Fitting a helical minibinder to an epimerase/dehydratase surface

A patch of leucine, methionine and phenylalanine bordered by polar and charged groups poses a double problem: a binder must cover the greasy middle while giving the rim partners to replace the water it loses. Such was the site on this target, an NAD-dependent epimerase/dehydratase domain-containing protein from Lactobacillaceae. All structures and outcomes here were computed, and experiments might disagree with them.

Target sequence: MTSKIILIGGNGYIGRSLTSAWAAIDPSAQFYVLSRSGHNQLEMPQIMNSAIDINDREAVSAEIPDQIDYIVDLVGRPEKDAATSIEVNDKPALLMKFLAETHHAKAMGFIGGRLGAKAFVNTKRTLIGQLQASSVPLAVVEPTLVYGADRQDSMTKMVPLLKIFGAVFPNMKPVKVETVVDELLTKLLQY

Starting minibinder: SLKEELKKLLKKYEPKVTNPEMRKGFRELHRLVDNFDDSPEDENAMEVLKSMLEYYFEEIKKQ

In silico complex, binder last:
């Protein structure tokens, strides 16, 4: 029995780590990675990349199996423009919910967040509530600052500082990407 | 600007910090904030930092 896993935006920073961790524990798993570009730095025979407009549900359904086991939404970023935020945050999450329900997934996966622009944090919180209303179980993780692997940005510069704050307030500690994906995977696979 | 907002937050709450490690952290925050620019990457980092400071200040109020 081969697990069929849909990763919306699975070609990104967290998605590559999640794919690698998952393939290591289930070498027969098939990953259907949906993204606008179809480009993925991670190259593995288990990965099927599709360049796709997630608003075209017929095209999306044509690129995935009729029955899926897990689906994870890994798309999203802070956006000041509300309409753009809906396009990049809300619509991928709601596409995940629709596909999970219509393709009878065992569980959905989602990454919230506890730090960042208030509008973005609130958007993620609202989406978690909408996803929890589904008949399909939701595995969610809500990390602080995620760091490690190939991340080389301004967030990486903040890690030493957040470790100092984390020594006083442990729930504000930065978290390695491997820890985030292992936690999400553990939650998903219990279903 | 978000940089100036951060500097004002630091000045407002730094005198209320009594934990020695947190005082050290605030000194490092000043250096970090001074080096940020207007790039989208640095703006996102400053939003994360602002969130963390707001959380810390709310925890101080509970004391």
């Amino acid at each position: 029995m081969t697990s069929k896993i849909i990763l919306i935006g699975g070609n990104g920073y967290i998605g590559r780590s999640l794919t690698s961790a998952w393939a290591a524990i289930d070498p027969s798993a098939q990953f259907y990675v949906l993204s606008r570009s179809g480009h993925n730095q991670l190259e593995m025979p288990q990965i099927m990349n599709s360049a796709i407009d997630i608003n075209d549900r017929e095209a999306v359904s044509a690129e995935i199996p009729d029955q899926i086991d897990y689906i994870v939404d890994l798309v999203g970023r802070p956006e000041k423009d509300a309409a753009t935020s809906i396009e990049v945050n809300d619509k991928p999450a709601l596409l995940m919910k629709f596909l999970a329900e219509t393709h009878h997934a065992k569980a959905m996966g989602f990454i919230g967040g506890r730090l960042g622009a208030k509008a973005f944090v609130n958007t993620k919180r609202t989406l978690i509530g909408q996803l929890q209303a589904s008949s399909v179980p939701l595995a969610v993780v809500e990390p602080t600052l995620v760091y490690g692997a190939d991340r080389q940005d301004s967030m990486t510069k903040m890690v030493p500082l957040l470790k100092i704050f984390g020594a006083v307030f442990p729930n504000m500690k930065p978290v390695k990407v491997e820890t985030v994906v292992d936690e999400l995977l553990t939650k998903l696979l219990q279903y | 600007s978000l940089k100036e907002e951060l500097k004002k937050l630091l000045k407002k709450y730094e005198p209320k910090v009594t934990n020695p490690e947190m005082r050290k952290g605030f000194r490092e925050l000043h250096r970090l904030v001074d080096n940020f620019d207007d790039s989208p990457e640095d703006e996102n980092a400053m939003e994360v930092l602002k969130s963390m400071l707001e959380y810390y200040f709310e925890e101080i109020k509970k004391q």

The 63-residue binder laid its third helix along the site, with its second helix alongside. Below, residues numbered up to 63 are the binder's, and higher numbers are the target's. Each mutant was made from the best design so far.

Relative to the starting design, p.Asn19Gly + p.Ser51Met was predicted to weaken the association. Loop residue Asn19 had grazed target Val168, while Ser51, in the third helix, had rested on Leu115 and hydrogen-bonded to the Gly116 backbone. The mutant could not be placed reliably, leaving the cause open.

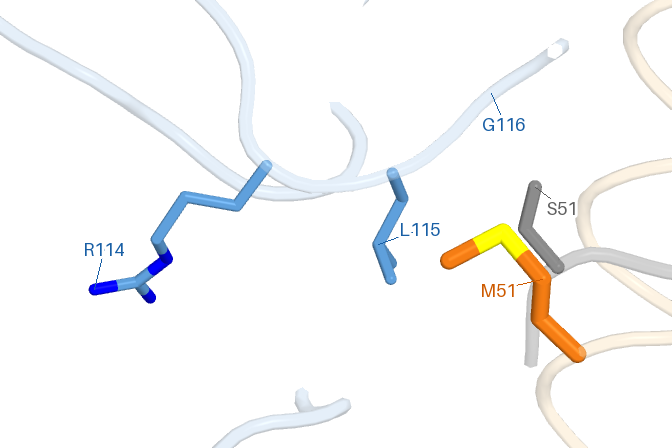
The p.Ser51Met swap, with the old side chain gray, the new one orange, and target Arg114, Leu115 and Gly116 blue. In every panel, a dashed line is a polar contact in that particular model; a bond that most other predictions lack is treated as absent in the text.

The p.Glu41Gln mutant, modelled with the target, was seemingly no different as a binder and was set aside. Early in the third helix, it removed a negative charge near target Asp153 but also lost a hydrogen bond to the Ser154 backbone. The effects may have cancelled.

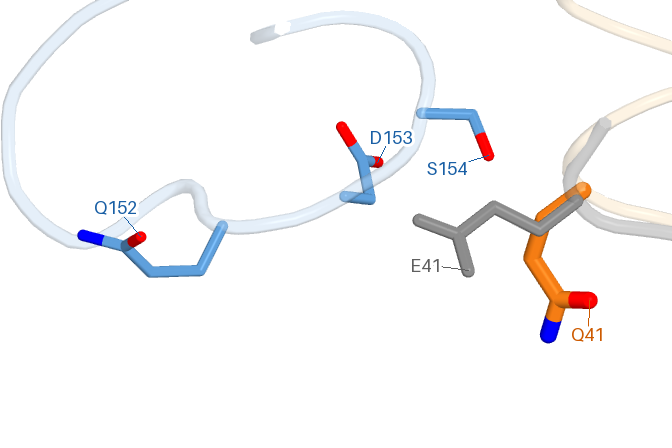
The p.Glu41Gln swap beside target Gln152, Asp153 and Ser154.

Modelling p.Tyr55Met suggested better binding, and the swap was kept. The third-helix tyrosine had touched target Phe169 and Met172 and hydrogen-bonded to Asn171. Methionine retained Met172 and reached Arg114 and Leu115, while binder Tyr56 gained Phe165 and Met172. A flexible chain perhaps let the helix settle more snugly.

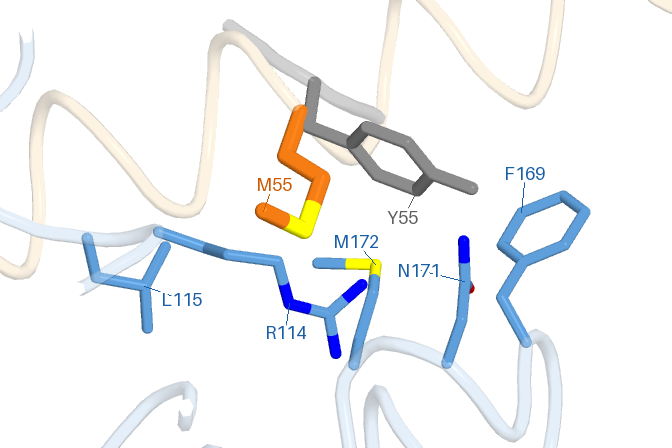
The p.Tyr55Met swap among target Arg114, Leu115, Phe169, Asn171 and Met172.

Against the best design so far, p.Leu49Phe greatly weakened the predicted association. Leucine, midway along the third helix, had lain against target Met158. The ring added Leu161, but binder Ser51 lost packing against Gly116 and Glu59 its hydrogen bond to Asn171, as though the bulk had displaced the helix.

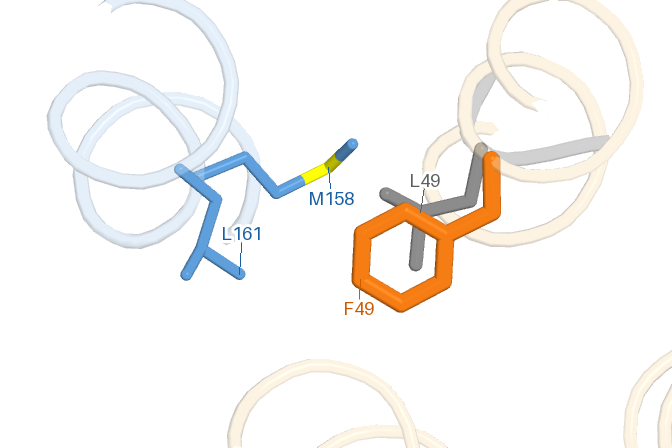
The p.Leu49Phe swap beside target Met158 and Leu161.

In the modelled complex, p.Ser51Asn appeared to be a weaker binder. Asparagine preserved the hydrogen bond to the target's Gly116 backbone but lost serine's close fit against Leu115 and Gly116. Small size probably mattered here alongside polarity.

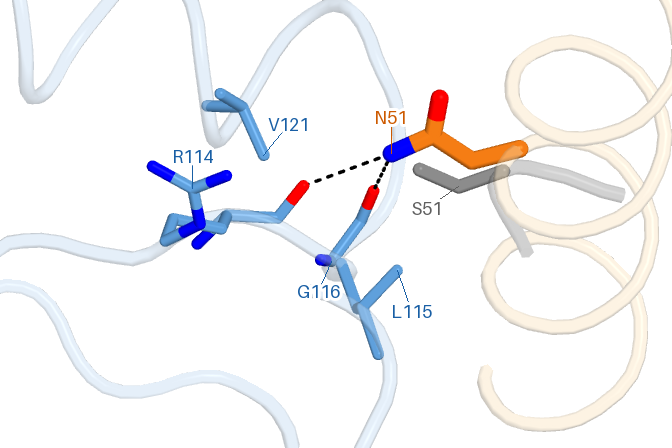
The p.Ser51Asn swap near target Leu115 and Gly116.

Predictions for p.Leu49Asn + p.Leu53Tyr pointed to poorer binding. Asn49 still met target Met158, now offering a polar amide to a greasy neighbour, and Tyr53, a turn further along, lost leucine's contact with Phe165. Either change could have been costly.

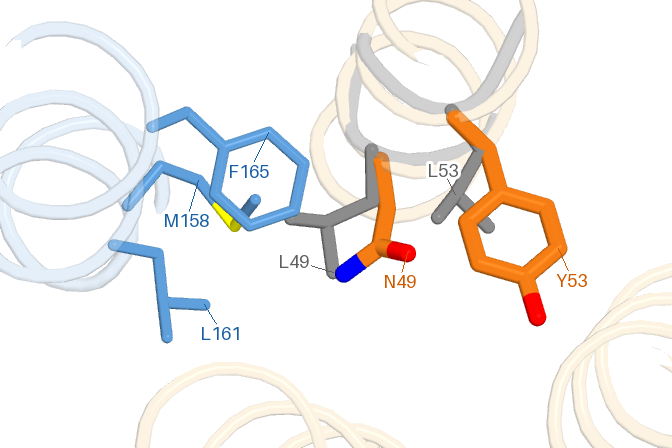
The p.Leu49Asn + p.Leu53Tyr swaps with target Met158, Leu161 and Phe165.

Relative to the best design so far, p.Val48Trp weakened the computed association. The third-helix valine had touched target Leu115, Met155 and Met158. Tryptophan also reached Gly116, Thr144, Leu145 and Leu162, while binder Asn44 lost Met155. Broader contact did not help, possibly because the indole fitted awkwardly.

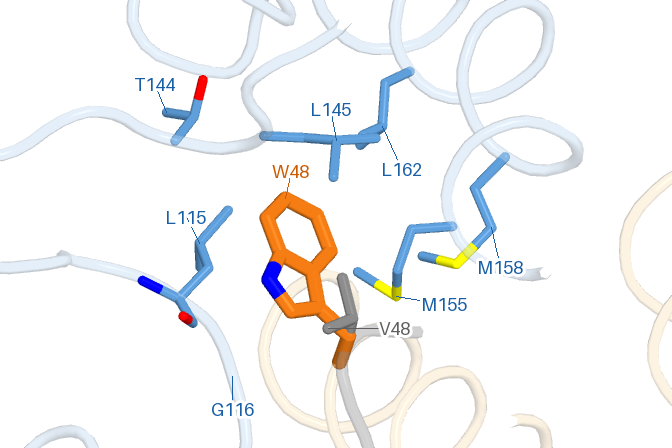
The p.Val48Trp swap among target Leu115, Leu145, Met155, Met158 and Leu162.

The modelled p.Asn44Gln mutant seemed to bind about equally well and was not kept. Asparagine, in the third helix, had leaned on target Met155; the longer amide only brushed it and Pro78, apparently to little effect.

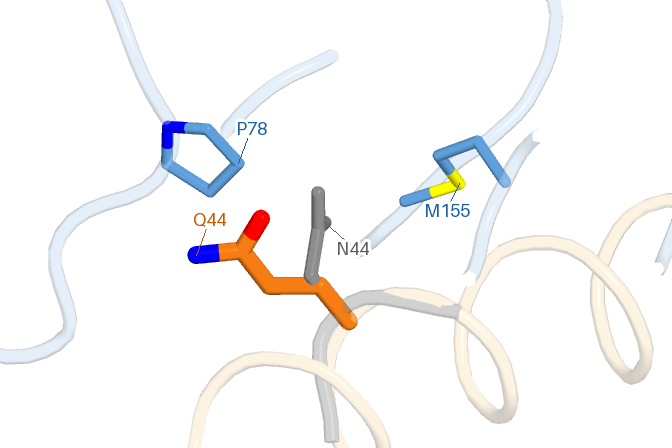
The p.Asn44Gln swap near target Pro78 and Met155.

Modelling p.Met52Phe indicated better binding, and it was carried forward. This third-helix position retained target Leu162 and Phe165 and added Leu115 and Met172, so a rigid ring plausibly filled the hydrophobic centre more fully. Binder Glu28, Leu32 and Phe36 also gained contacts.

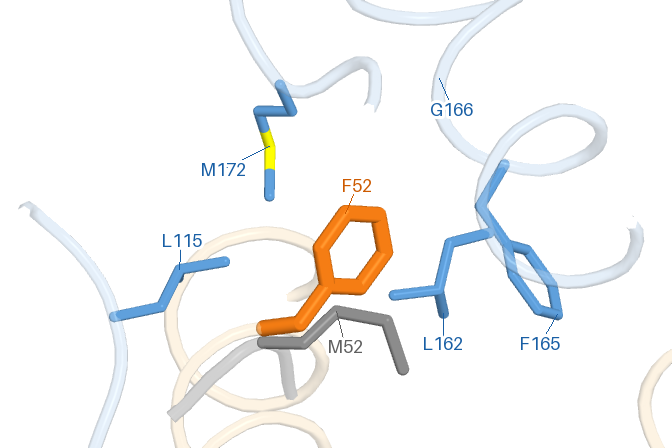
The p.Met52Phe swap among target Leu115, Leu162, Phe165 and Met172.

Compared with that design, p.Asp42Asn was predicted to loosen the association. Both side chains, near the start of the third helix, hydrogen-bonded to target Ser154, so their own contacts did not explain the result. Elsewhere, binder Phe36 slipped off Met158 and Ala45 off Ser154.

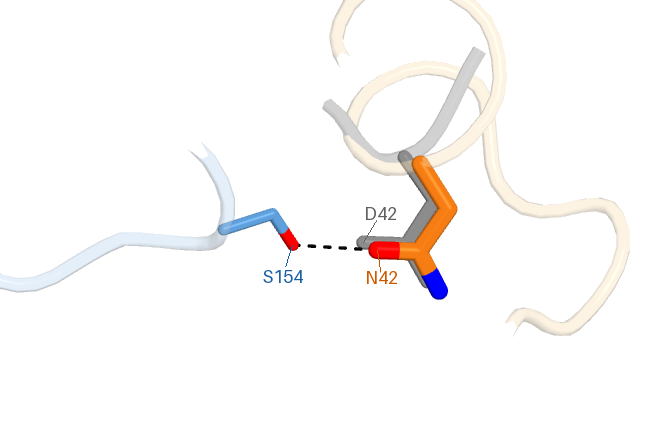
The p.Asp42Asn swap beside target Ser154.

The p.Asn19His + p.Val48Phe mutant was seemingly a stronger binder in the model, and both swaps stayed. His19 settled on target Val168, where asparagine had no lasting contact. Phe48 kept valine's partners and added Gly116, Thr144, Leu145 and Leu162, just as tryptophan had. The smaller ring may have fitted more easily, but His19 and the earlier arrival of Phe52 clouded that comparison.

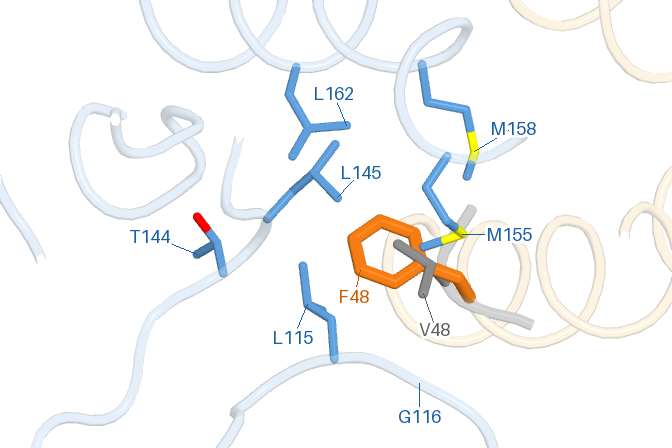
The p.Val48Phe swap among target Leu115, Thr144, Leu145, Met155, Met158 and Leu162.

Predictions for p.Ser51Tyr + p.Glu59Phe suggested much poorer binding, with no trustworthy placement. Ser51 had nestled against target Gly116, and Glu59, late in the third helix, had touched Phe169 and Met172 and hydrogen-bonded to Asn171. Bulky rings might have upset either spot.

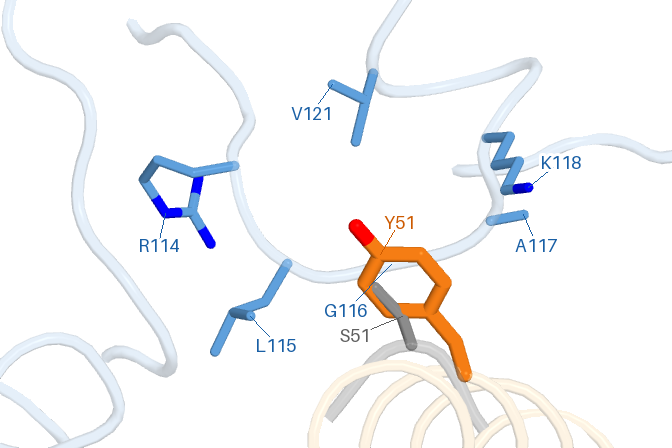
The p.Ser51Tyr swap near target Leu115, Gly116 and Ala117.

Against the best design so far, p.Glu21Lys + p.Leu29Met + p.Ser51Thr + p.Glu59Pro sharply weakened the predicted association. In the second helix, Lys21 met target Val168 and Met29 kept Leu161 and Phe165. Thr51 lost the Gly116 hydrogen bond, and Pro59, a likely helix breaker, lost all of glutamate's contacts. These last swaps were the likelier culprits, though neither was isolated.

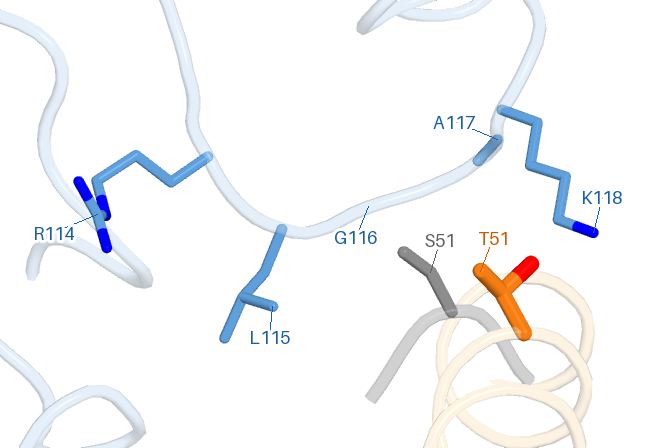
The p.Ser51Thr swap near target Gly116, Ala117 and Lys118.

Modelled in the complex, p.Glu21Thr + p.Ala45Asp looked like a stronger binder and became the best design so far. Thr21 rested on target Ile164 and Val168, which glutamate had only skimmed. In the third helix, Asp45 replaced alanine's faint contacts with a salt bridge to Lys157, packing against Met158 and a hydrogen bond to Ser154. Together these gains apparently outweighed the hydrogen bonds to Ser154 that binder Glu41 and Asp42 gave up.

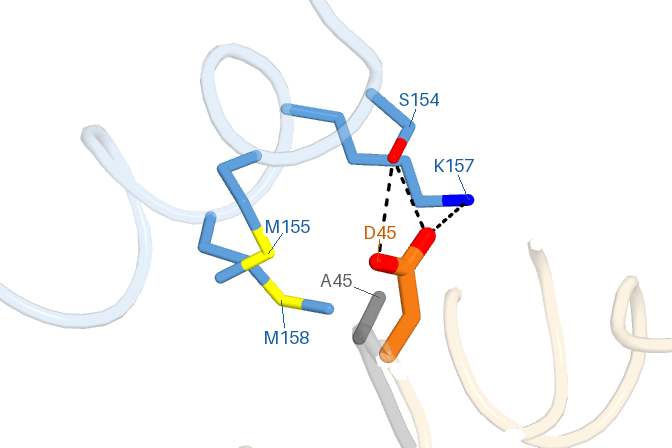
The p.Ala45Asp swap with target Ser154, Met155, Lys157 and Met158.

Modelling p.Glu28Lys + p.Phe36Leu + p.Ser51Glu + p.Glu59Arg suggested far poorer binding. Second-helix Glu28 had touched target Leu161 and Ile164, loop residue Phe36 had met Met158, and Ser51 and Glu59 had supplied hydrogen bonds. Without a dependable structure, crowding and altered charge could not be told apart.

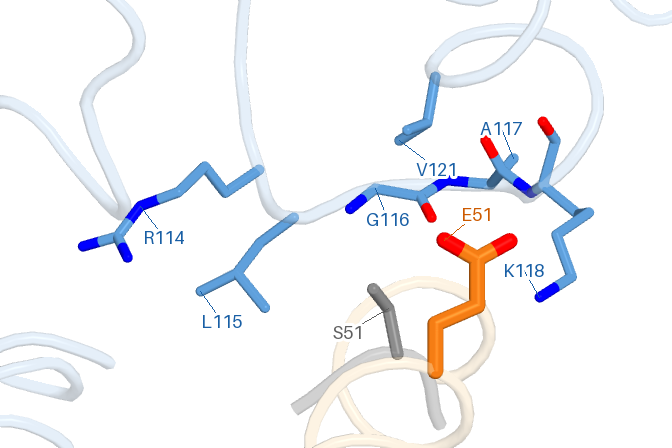
The p.Ser51Glu swap, laid onto the earlier design's pose, near target Leu115, Gly116 and Ala117.

Relative to the best design so far, p.Lys8Ala + p.Met22Ile + p.Phe36Met + p.Asn44Phe strengthened the predicted association, and all were retained. Position 8, in the first helix, made no lasting contact. Second-helix Ile22 kept target Phe165, Val168 and Phe169, and Met36 merely grazed Lys157 and Met158. Phe44 covered Pro78, Glu79, Lys80 and Ala117, whereas Asn44 had by then lacked a steady partner. That new coverage was a plausible but unproven source of the gain.

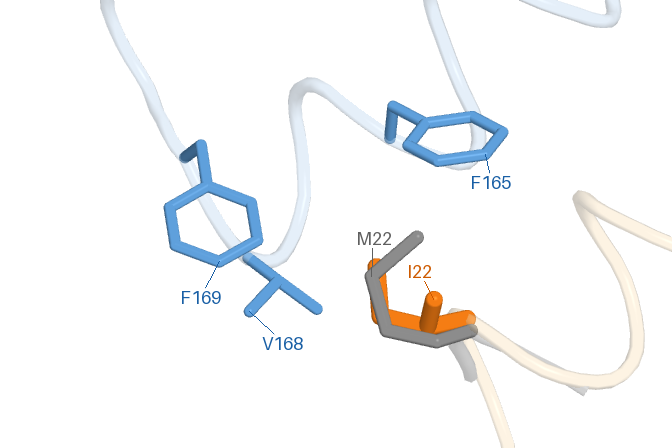
The p.Met22Ile swap beside target Phe165, Val168 and Phe169.

The modelled p.His19Ile + p.Leu29Ala + p.Glu47Lys + p.Phe52Leu mutant seemed a weaker binder. Positions 19 and 47 still touched target Val168 and Ala117, respectively, but Ala29 no longer reached Phe165, nor Leu52 Leu115. The smaller side chains may have left gaps.

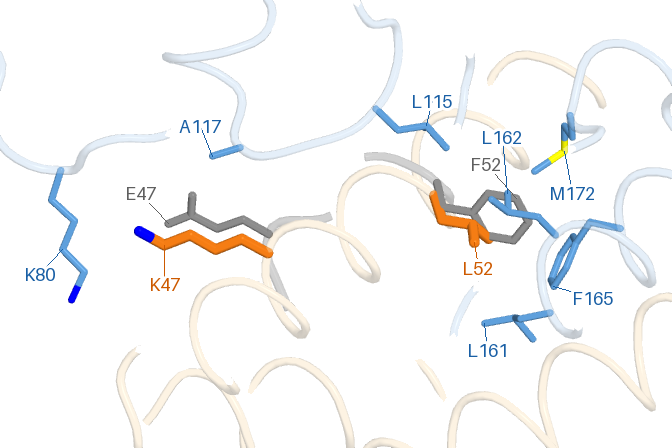
The p.Glu47Lys + p.Phe52Leu swaps with target Lys80, Leu115, Ala117, Leu162 and Phe165.

The best design overall carried p.Lys8Ala + p.Asn19His + p.Glu21Thr + p.Met22Ile + p.Phe36Met + p.Asn44Phe + p.Ala45Asp + p.Val48Phe + p.Met52Phe + p.Tyr55Met. It was predicted to bind far better than the start, through a confidently modelled interface.

Final sequence: SLKEELKALLKKYEPKVTHPTIRKGFRELHRLVDNMDDSPEDEFDMEFLKSFLEMYFEEIKKQ

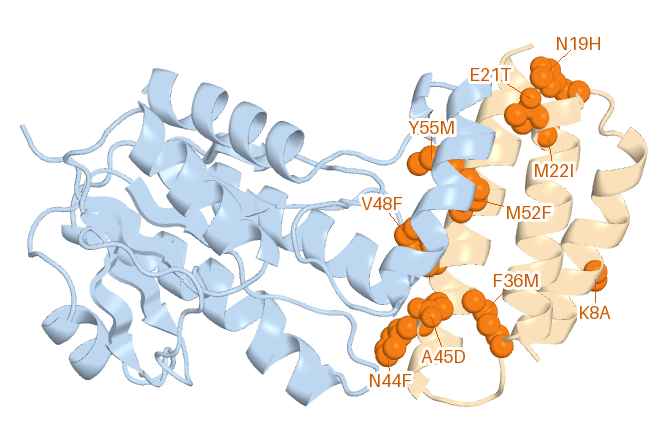
The final complex, with the target pale blue, the binder pale orange and side chains that differ from the start as orange spheres.

The predictions favored a hydrophobic face on the binder's third helix: Phe48, Leu49, Phe52, Met55 and Tyr56 over target Leu115, Met158, Leu162, Phe165 and Met172. Phe52 and Met55 had the cleanest support, from single swaps. Second-helix Ile22, Phe26 and Leu29 flanked target Phe165. At the rim, the favored combinations put an aromatic ring at 44 against the target's Pro78 loop, a carboxylate at 45 beside Lys157, and His19 and Thr21 on Val168.

The predictions also favored keeping a small serine at 51, hydrogen-bonded to the target's Gly116 backbone. Every mutant that replaced it fared worse, although only asparagine was tried alone. They argued against phenylalanine at 49, tryptophan at 48 and asparagine in place of Asp42. Extra bulk appeared useful only where the target had room for it.